Mutations in a minibinder for a tetratricopeptide repeat protein, one question at a time

The target is a tetratricopeptide repeat protein from Malvoideae; the sequence shown may be one domain of it.

Target sequence: MNRREDEAIKILKKAMKKKKAQMKPNSSEANEIGFLLAELYIYKGDVQKASKCLAKVEASDAKFSLYKAIISMMDQKEQEAIQHWETFKEIQNQTIPPSFNEEEFTEFKNAVYLLKQDIDAAATQLKKQ

Starting binder sequence: MSRMERIFRTFDEVVDERERNGEPLDAAEILDEMLERNPGDPEIRAKVEEAARLIELLEGVVDDDEEVRLVIYGLLLLLEILRN

Structures and outcomes alike are computed, not measured: each effect reported here rests on how a structure prediction model scores the interface, and whether any of these designs really binds is unknown.

Would L54I/L78I be a predicted gain or a predicted loss for binding to the target? In the starting design, the binder's Leu54 packs against the target's Leu36, and its Leu78 lies against the target's Glu39.

A predicted loss, and a large one, so the starting design remains the running best. The model no longer places this mutant confidently, so its new contacts can't be read. Isoleucine is as greasy as leucine but branches differently, so shape may matter here; the contacts alone don't settle it.

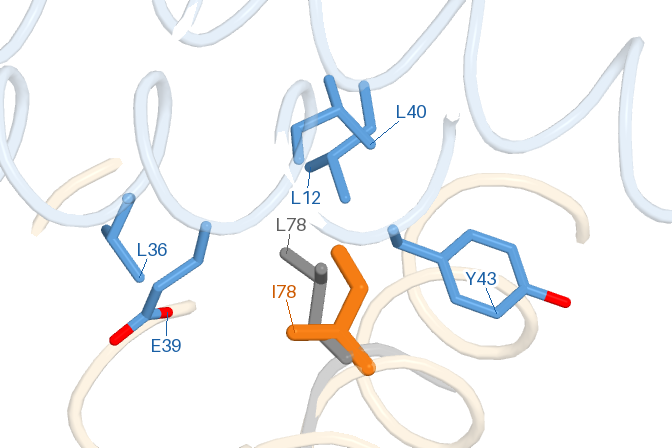
Close-up of L78I, with the old side chain in gray, the new one in orange and the target's Leu12, Leu36, Glu39, Leu40 and Tyr43 in blue. In every panel, a dashed line is a polar contact in that particular model; the description keeps to bonds found in a majority of the models.

I wonder if you could help me understand the predicted effect of E67K on how well the binder recognises the target. Glu67 sits on the binder's fourth helix, where it packs on the target's Ile11.

Recognition is predicted to suffer badly, and the mutation is dropped. The mutant has no reliable placement to inspect. A likely reason is charge: the target's Lys14 is one helical turn from Ile11, and a lysine at 67 would bring a second positive charge near it.

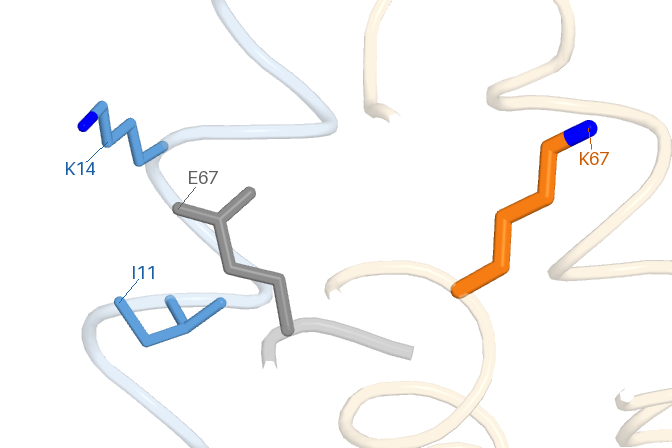
Close-up of E67K, laid onto the earlier design's pose, with the target's Ile11 and Lys14.

Determine whether predicted binding rises after L78S/I81T. Both residues are on the fourth helix: Leu78 packs on the target's Glu39, and Ile81 on its Tyr43.

No, it is predicted to fall, by a wide margin, and the starting design stands. Again the model gives no trustworthy arrangement. Both mutations swap a greasy side chain for a smaller, polar one, which probably costs hydrophobic packing, though the pair can't say which swap hurts more.

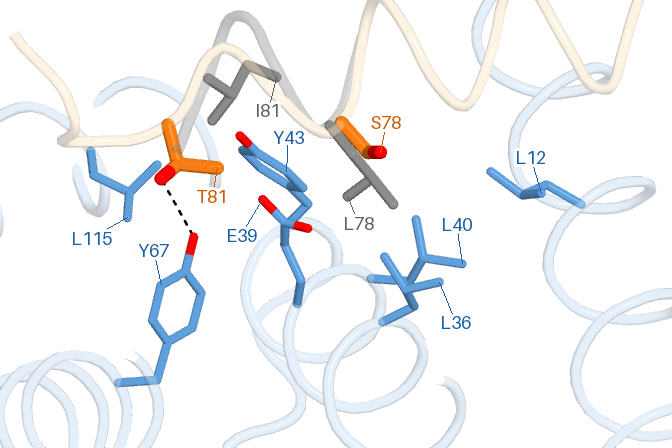
Close-up of L78S/I81T, with the target's Leu12, Leu36, Glu39, Leu40, Tyr43, Tyr67 and Leu115.

With respect to the target, is the L57Y variant of the binder predicted to bind more tightly than the running best? Leu57, on the binder's third helix, packs among the target's Glu29, Glu32 and Ile33.

No; binding is predicted to be much weaker, and L57Y is not kept. The mutant's position against the target is too uncertain to describe. Tyrosine is bulkier than leucine and carries a polar hydroxyl, so it may simply not suit this spot.

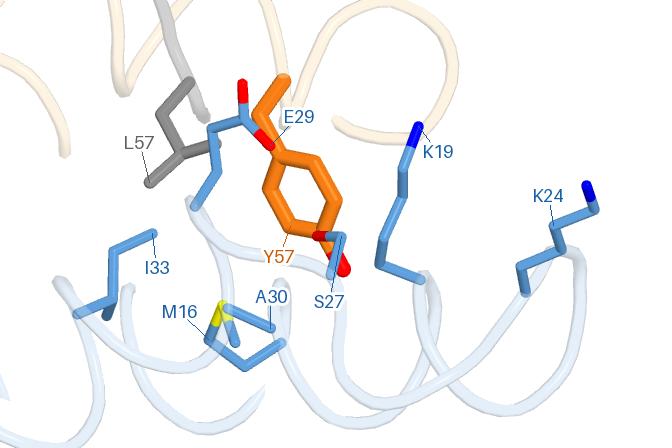
Close-up of L57Y, with the target's Met16, Lys19, Lys24, Ser27, Glu29, Ala30 and Ile33.

If the binder carried L70W/G74M, would its predicted binding to the target get stronger? Leu70 packs on the target's Glu7, Ala8 and Ile11. Gly74, one turn further along the same helix, only grazes the target's Ala8 and Leu12.

No, it would weaken instead, and the predicted drop is large. The starting design is still the one to beat. No dependable contacts can be listed for the mutant. Both mutations add bulk, so crowding between the helices is a plausible cause, with the blame unassigned.

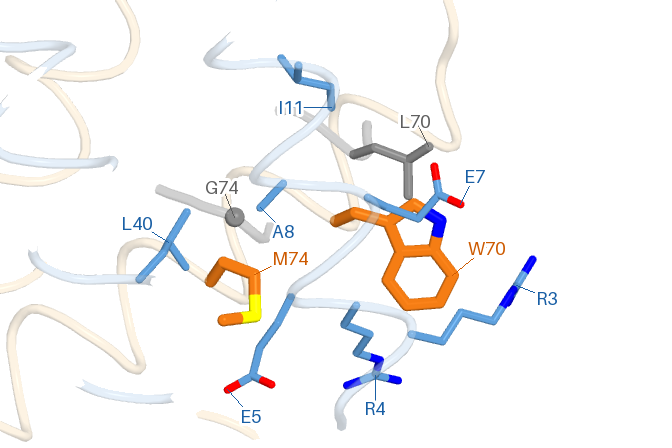
Close-up of L70W/G74M, with the target's Arg3, Arg4, Glu5, Glu7, Ala8, Ile11 and Leu40.

State whether V62M is predicted to be favourable or unfavourable for binding. Val62 lies in the loop between the third and fourth helices and makes only slight contact with the target's Ala15.

Favourable, by prediction, and V62M is carried forward in the new running best. Met62 itself holds no steady contact. Elsewhere, the binder's Asp63 gains a salt bridge with the target's Lys18, Glu66 gains one with Arg4, and Leu78 now packs on Tyr43; Asp12 loses its salt bridge with Arg4, and Tyr73 its packing there. The benefit may therefore come through these shifts rather than from the methionine's own touch.

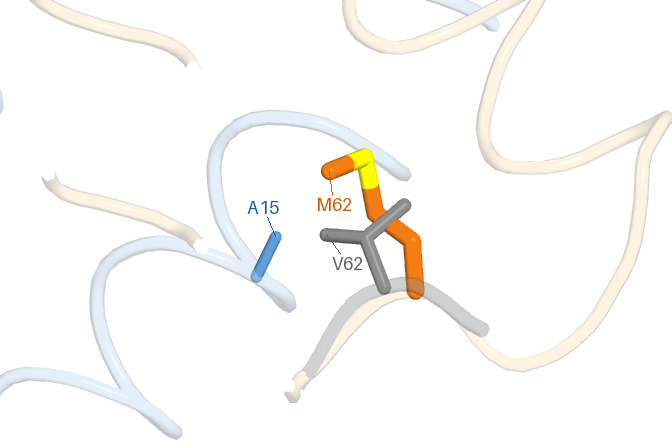
Close-up of V62M, with the target's Ala15.

Would F11V/R53E be a predicted gain or a predicted loss for binding to the target? Phe11, on the first helix, has no steady contact with the target. Arg53, on the third, forms a salt bridge with the target's Glu32.

A predicted loss, again large, so the V62M design stays in front. The mutant can't be placed with confidence. R53E would exchange an attraction to Glu32 for a repulsion, which is a likely contributor, but F11V came along and its share is unknown.

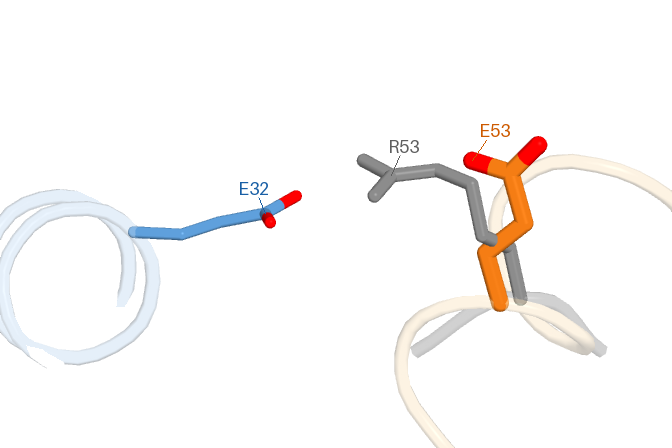
Close-up of R53E, laid onto the earlier design's pose, with the target's Glu32.

I wonder if you could help me understand the predicted effect of E67K/R69I on how well the binder recognises the target. Glu67 packs on the target's Ile11, while Arg69 sits near the target's Arg4, a pairing of like charges.

Recognition is predicted to suffer greatly, and neither mutation is retained. No firm pose emerges. Removing the arginine's like charge does not rescue the mutant, and the lysine at 67 may again be unwelcome near Lys14, as it seems to be when tried alone.

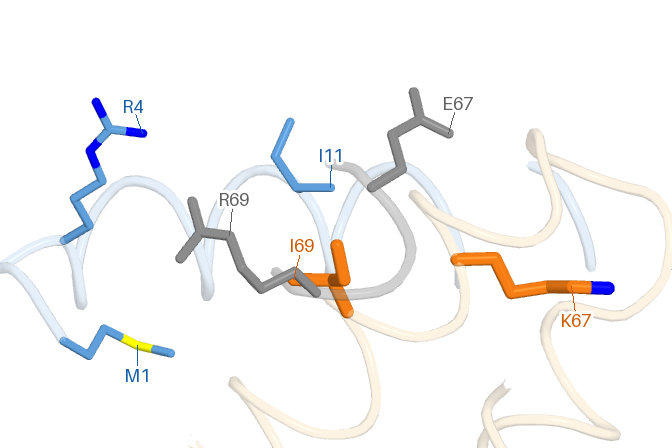
Close-up of E67K/R69I, laid onto the earlier design's pose, with the target's Met1, Arg4 and Ile11.

Determine whether predicted binding rises after S2T/I81V. Ser2, near the start of the binder, has no steady contact. Ile81 packs on the target's Tyr43.

Yes, it is predicted to rise, and both mutations join V62M in the running best. Thr2 now lightly touches the target's Gln125, and Val81 packs on Tyr43 and Ile119, while Glu66 gives up its salt bridge with Arg4. Valine is smaller than isoleucine but still greasy, so it plausibly keeps the packing this position needs; the two mutations' shares can't be separated.

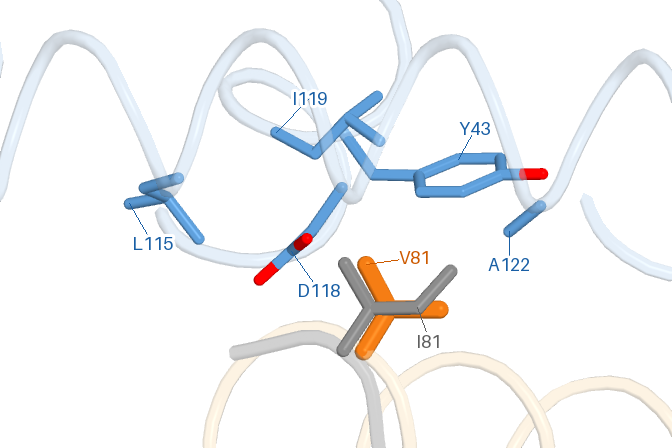
Close-up of I81V, with the target's Tyr43, Leu115, Asp118, Ile119 and Ala122.

With respect to the target, is the E66H/Y73W variant of the binder predicted to bind more tightly than the running best? Glu66 now has no steady contact, and Tyr73 packs on the target's Ala8.

No; binding is predicted to be weaker, a plain loss, and the running best is unchanged. Yet His66 hydrogen-bonds to the target's Glu7, and Trp73 packs on Arg4, Glu5 and Ala8. Only Leu78's packing on Ile9 disappears. The contact list doesn't explain the result, a reminder that more contacts need not mean a better interface.

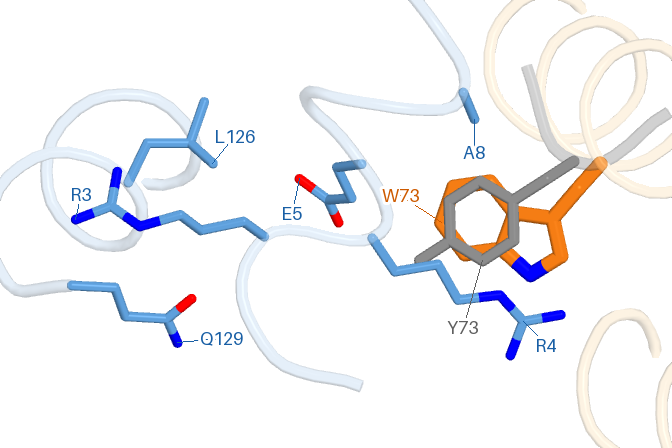
Close-up of Y73W, with the target's Arg3, Arg4, Glu5, Ala8, Leu126 and Gln129.

If the binder carried L57V/E59H, would its predicted binding to the target get stronger? Leu57 packs on the target's Met23, Glu29, Glu32 and Ile33. Glu59 reaches the target's Lys19 through a hydrogen bond from its backbone, not its side chain.

No, it would weaken instead, with a large predicted drop, and the mutant is set aside. Its placement is unreliable. Valine is greasy but shorter than leucine, so it may fill this site less well; the part played by E59H is unclear.

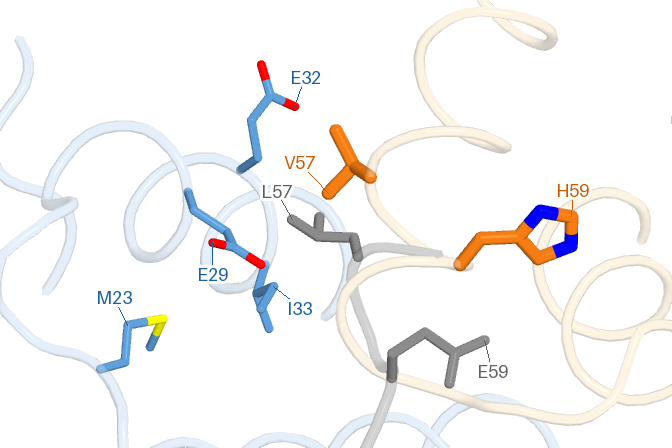
Close-up of L57V/E59H, with the target's Met23, Glu29, Glu32 and Ile33.

State whether L57N/L70R is predicted to be favourable or unfavourable for binding. Leu57 has the same neighbours as before, and Leu70 packs on the target's Glu7, Ala8 and Ile11.

Unfavourable, and strongly so by prediction; the running best keeps both leucines. There is no settled pose to read. Each mutation puts a polar or charged group where a greasy one packed, so lost hydrophobic contact is the likely theme, without a verdict on either one alone.

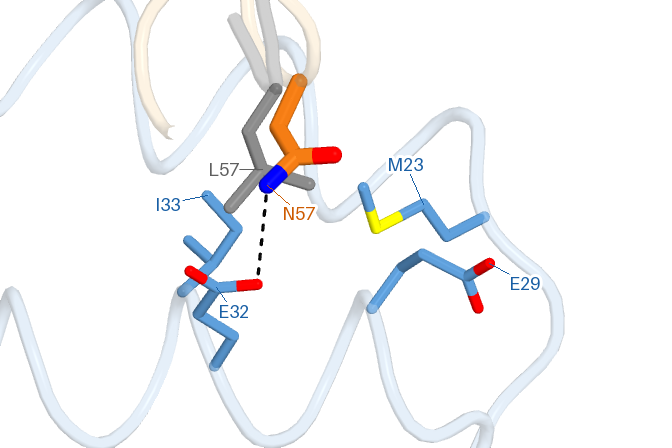
Close-up of L57N, with the target's Met23, Glu29, Glu32 and Ile33.

Would R69W/L78W be a predicted gain or a predicted loss for binding to the target? Arg69 now has no steady contact. Leu78 packs on the target's Ile9, Leu12, Leu40 and Tyr43.

A predicted loss, and a large one, so the design in hand is kept. The model can't settle where the mutant sits. Tryptophan is greasy but much larger than leucine, so it may be too big for position 78, though R69W could share the blame.

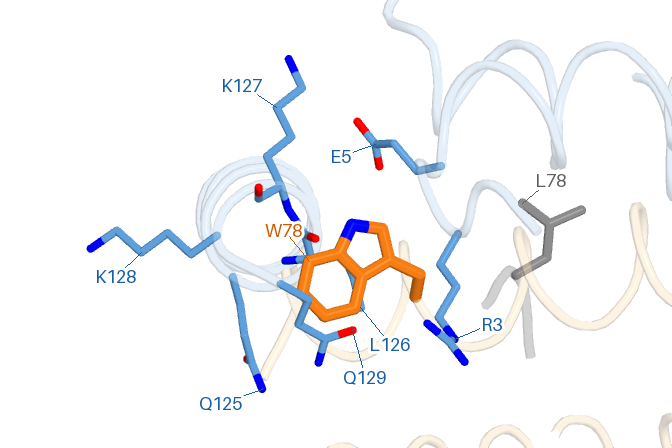
Close-up of L78W, laid onto the earlier design's pose, with the target's Arg3, Glu5, Gln125, Leu126, Lys127, Lys128 and Gln129.

I wonder if you could help me understand the predicted effect of G74Q/R83H on how well the binder recognises the target. Gly74 still only brushes the target's Ala8 and Leu12, and Arg83 forms a salt bridge with the target's Glu39.

Recognition is predicted to suffer severely, and both mutations are discarded. Here the contacts are readable. Gln74 packs on Ala8, Ile9 and Leu12, and His83 keeps a hydrogen bond and packing on Glu39. But Asp63 loses its salt bridge with Lys18, Glu67 its salt bridge with Lys14, and Leu77 its packing on Ile9. The bulk added at 74 may disturb these neighbours.

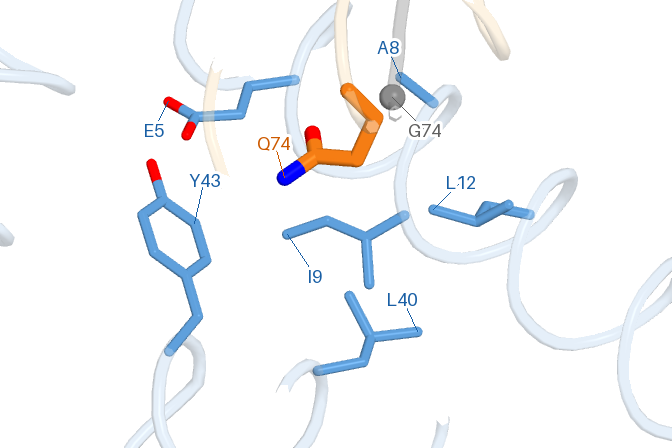
Close-up of G74Q, with the target's Glu5, Ala8, Ile9, Leu12, Leu40 and Tyr43.

Determine whether predicted binding rises after G74L/L78V. Gly74 is the near-bare spot just described, and Leu78 packs on the target's Ile9, Leu12, Leu40 and Tyr43.

No, it is predicted to fall, and far, so the running best holds. Leu74 packs on Ala8, Ile9 and Leu12, but Val78 merely skims Glu39. Leu70 loses its packing on Glu7 and Ile11, and Asp63 its salt bridge with Lys18; Tyr73 gains packing on Leu126. The shorter valine probably gives up reach at 78, while the larger residue at 74 may also interfere.

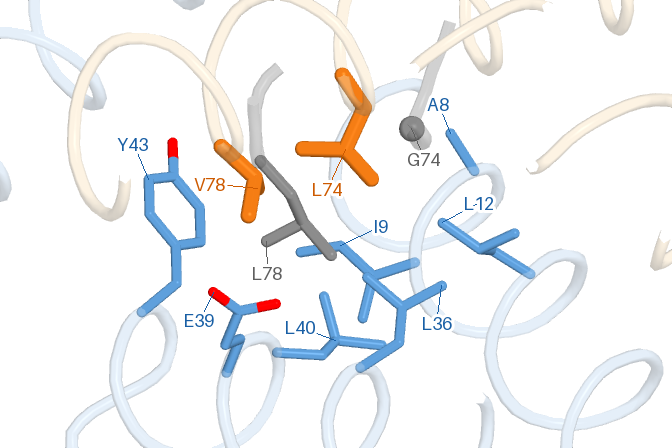
Close-up of G74L/L78V, with the target's Ala8, Ile9, Leu12, Leu36, Glu39, Leu40 and Tyr43.

With respect to the target, is the R9Q/V61A variant of the binder predicted to bind more tightly than the running best? Arg9, on the first helix, has no steady contact. Val61, in the loop, packs on the target's Ala15, Lys18 and Lys19.

Yes, tighter binding is predicted, and both mutations are carried forward. Gln9 still touches nothing steadily, and Ala61 keeps only Ala15. Met4 gains packing on Gln125, while Leu77 and Leu78 lose theirs on Ile9. These contacts don't clearly explain the gain.

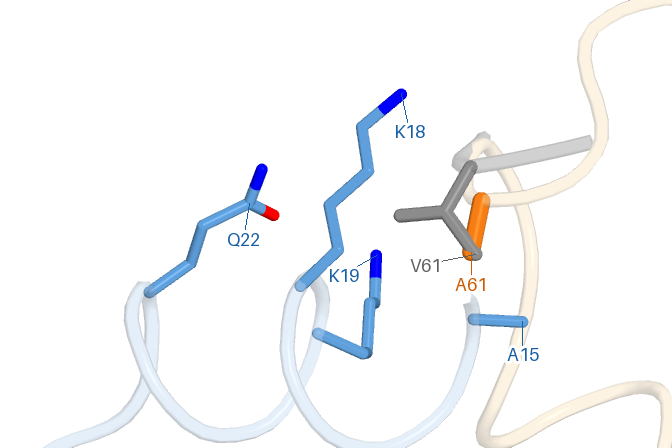
Close-up of V61A, with the target's Ala15, Lys18, Lys19 and Gln22.

If the binder carried A61N/L70K, would its predicted binding to the target get stronger? Ala61 packs on the target's Ala15, and Leu70 on its Glu7, Ala8 and Ile11.

No, it would weaken instead, by a large predicted amount, and the running best keeps Ala61 and Leu70. Asn61 does pack on Ala15, Lys18 and Lys19, and Lys70 forms a salt bridge with Glu7 while still packing on Ala8 and Ile11. However, Thr2 loses a hydrogen bond to Gln125, and Met4 its packing on Ala122 and Gln125. A charged group in a greasy setting is a possible cost that the salt bridge doesn't repay.

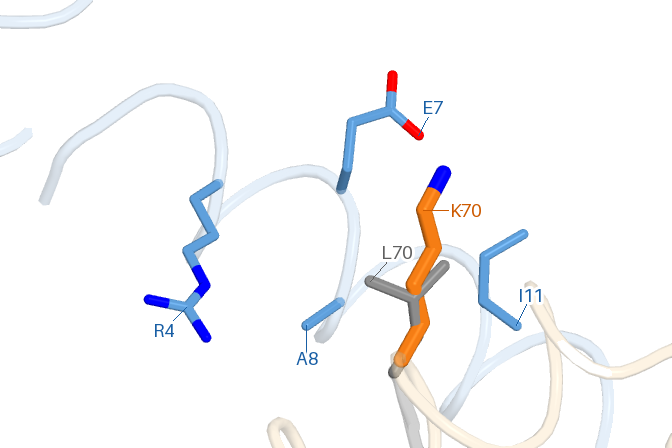
Close-up of L70K, with the target's Arg4, Glu7, Ala8 and Ile11.

State whether Y73R/L82T is predicted to be favourable or unfavourable for binding. Tyr73 packs on the target's Arg4 and Ala8, and Leu82 on its Glu39, Ile42 and Tyr43.

Unfavourable, with a large predicted loss, and neither mutation is adopted. Arg73 forms a salt bridge with Glu5, and Thr82 hydrogen-bonds to Glu39, with its backbone bonding to Tyr67. Still, the packing of Leu82 is gone, as are the contacts of Thr2 and Met4 with Gln125. New polar contacts seem not to make up for lost greasy ones.

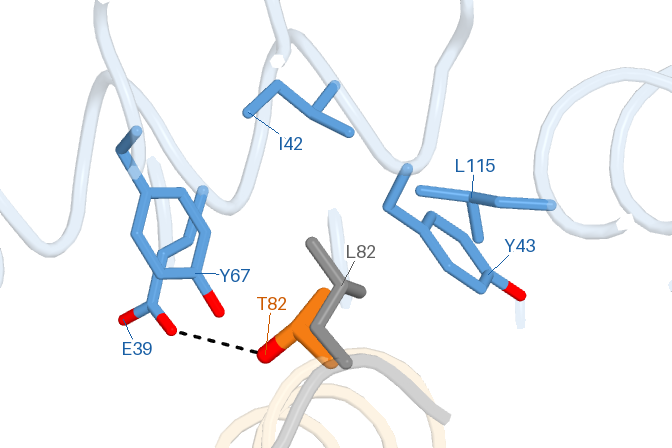
Close-up of L82T, with the target's Glu39, Ile42, Tyr43, Tyr67 and Leu115.

Would L77Y be a predicted gain or a predicted loss for binding to the target? Leu77 packs on the target's Glu5, Tyr43 and Leu126.

A predicted loss, plain rather than large, and the mutation is not kept. Tyr77 packs on Glu5 and Ile9 but no longer on Tyr43 or Leu126, and the contacts of Thr2 and Met4 with Gln125 vanish too. The larger, more polar tyrosine probably fits less well among these neighbours.

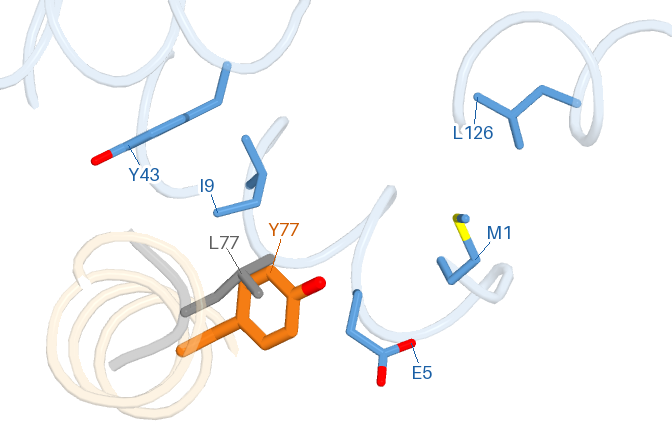
Close-up of L77Y, with the target's Met1, Glu5, Ile9, Tyr43 and Leu126.

The overall best is therefore the design carrying S2T/R9Q/V61A/V62M/I81V, with predicted binding far better than that of the starting one.

Final binder sequence: MTRMERIFQTFDEVVDERERNGEPLDAAEILDEMLERNPGDPEIRAKVEEAARLIELLEGAMDDDEEVRLVIYGLLLLLEVLRN

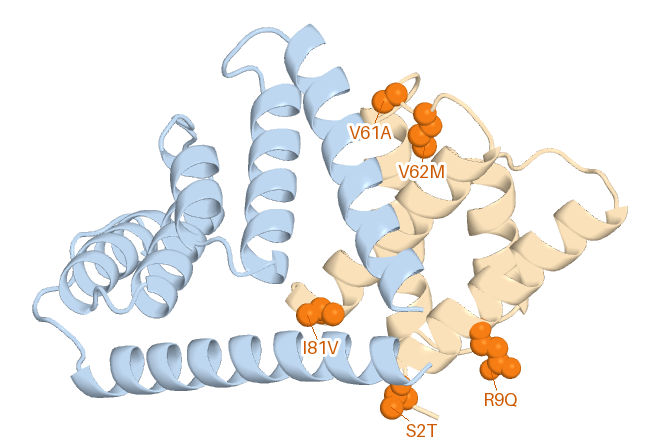
The whole final complex, with the target in pale blue, the binder in pale orange and the side chains that differ from the start as orange spheres.

What does this target want from a binder? The predictions favor a greasy face on the third and fourth helices. Leu57, Leu70, Leu77, Leu78 and Leu82 are best left as leucine: every replacement tried there is predicted to lose, although only L57Y and L77Y were tested alone. Position 81 accepts valine within a winning pair, while threonine appears only in a losing one.

Around that face, charge should complement the target. The predictions favor keeping an acid at 67, near Lys14; lysine there is predicted to fail even by itself. Arg53 and Arg83 suit the target's Glu32 and Glu39, and Asp63 suits Lys18, though no mutation isolates any of these three.

Keep position 74 small. Methionine, glutamine and leucine there all accompany large predicted losses, always with a partner mutation. In the loop, methionine at 62 is predicted to help on its own, and alanine at 61 belongs to a winning pair. Above all, the predictions favor not trading well-packed leucines for polar, charged or oversized side chains, even when a new hydrogen bond or salt bridge looks tempting.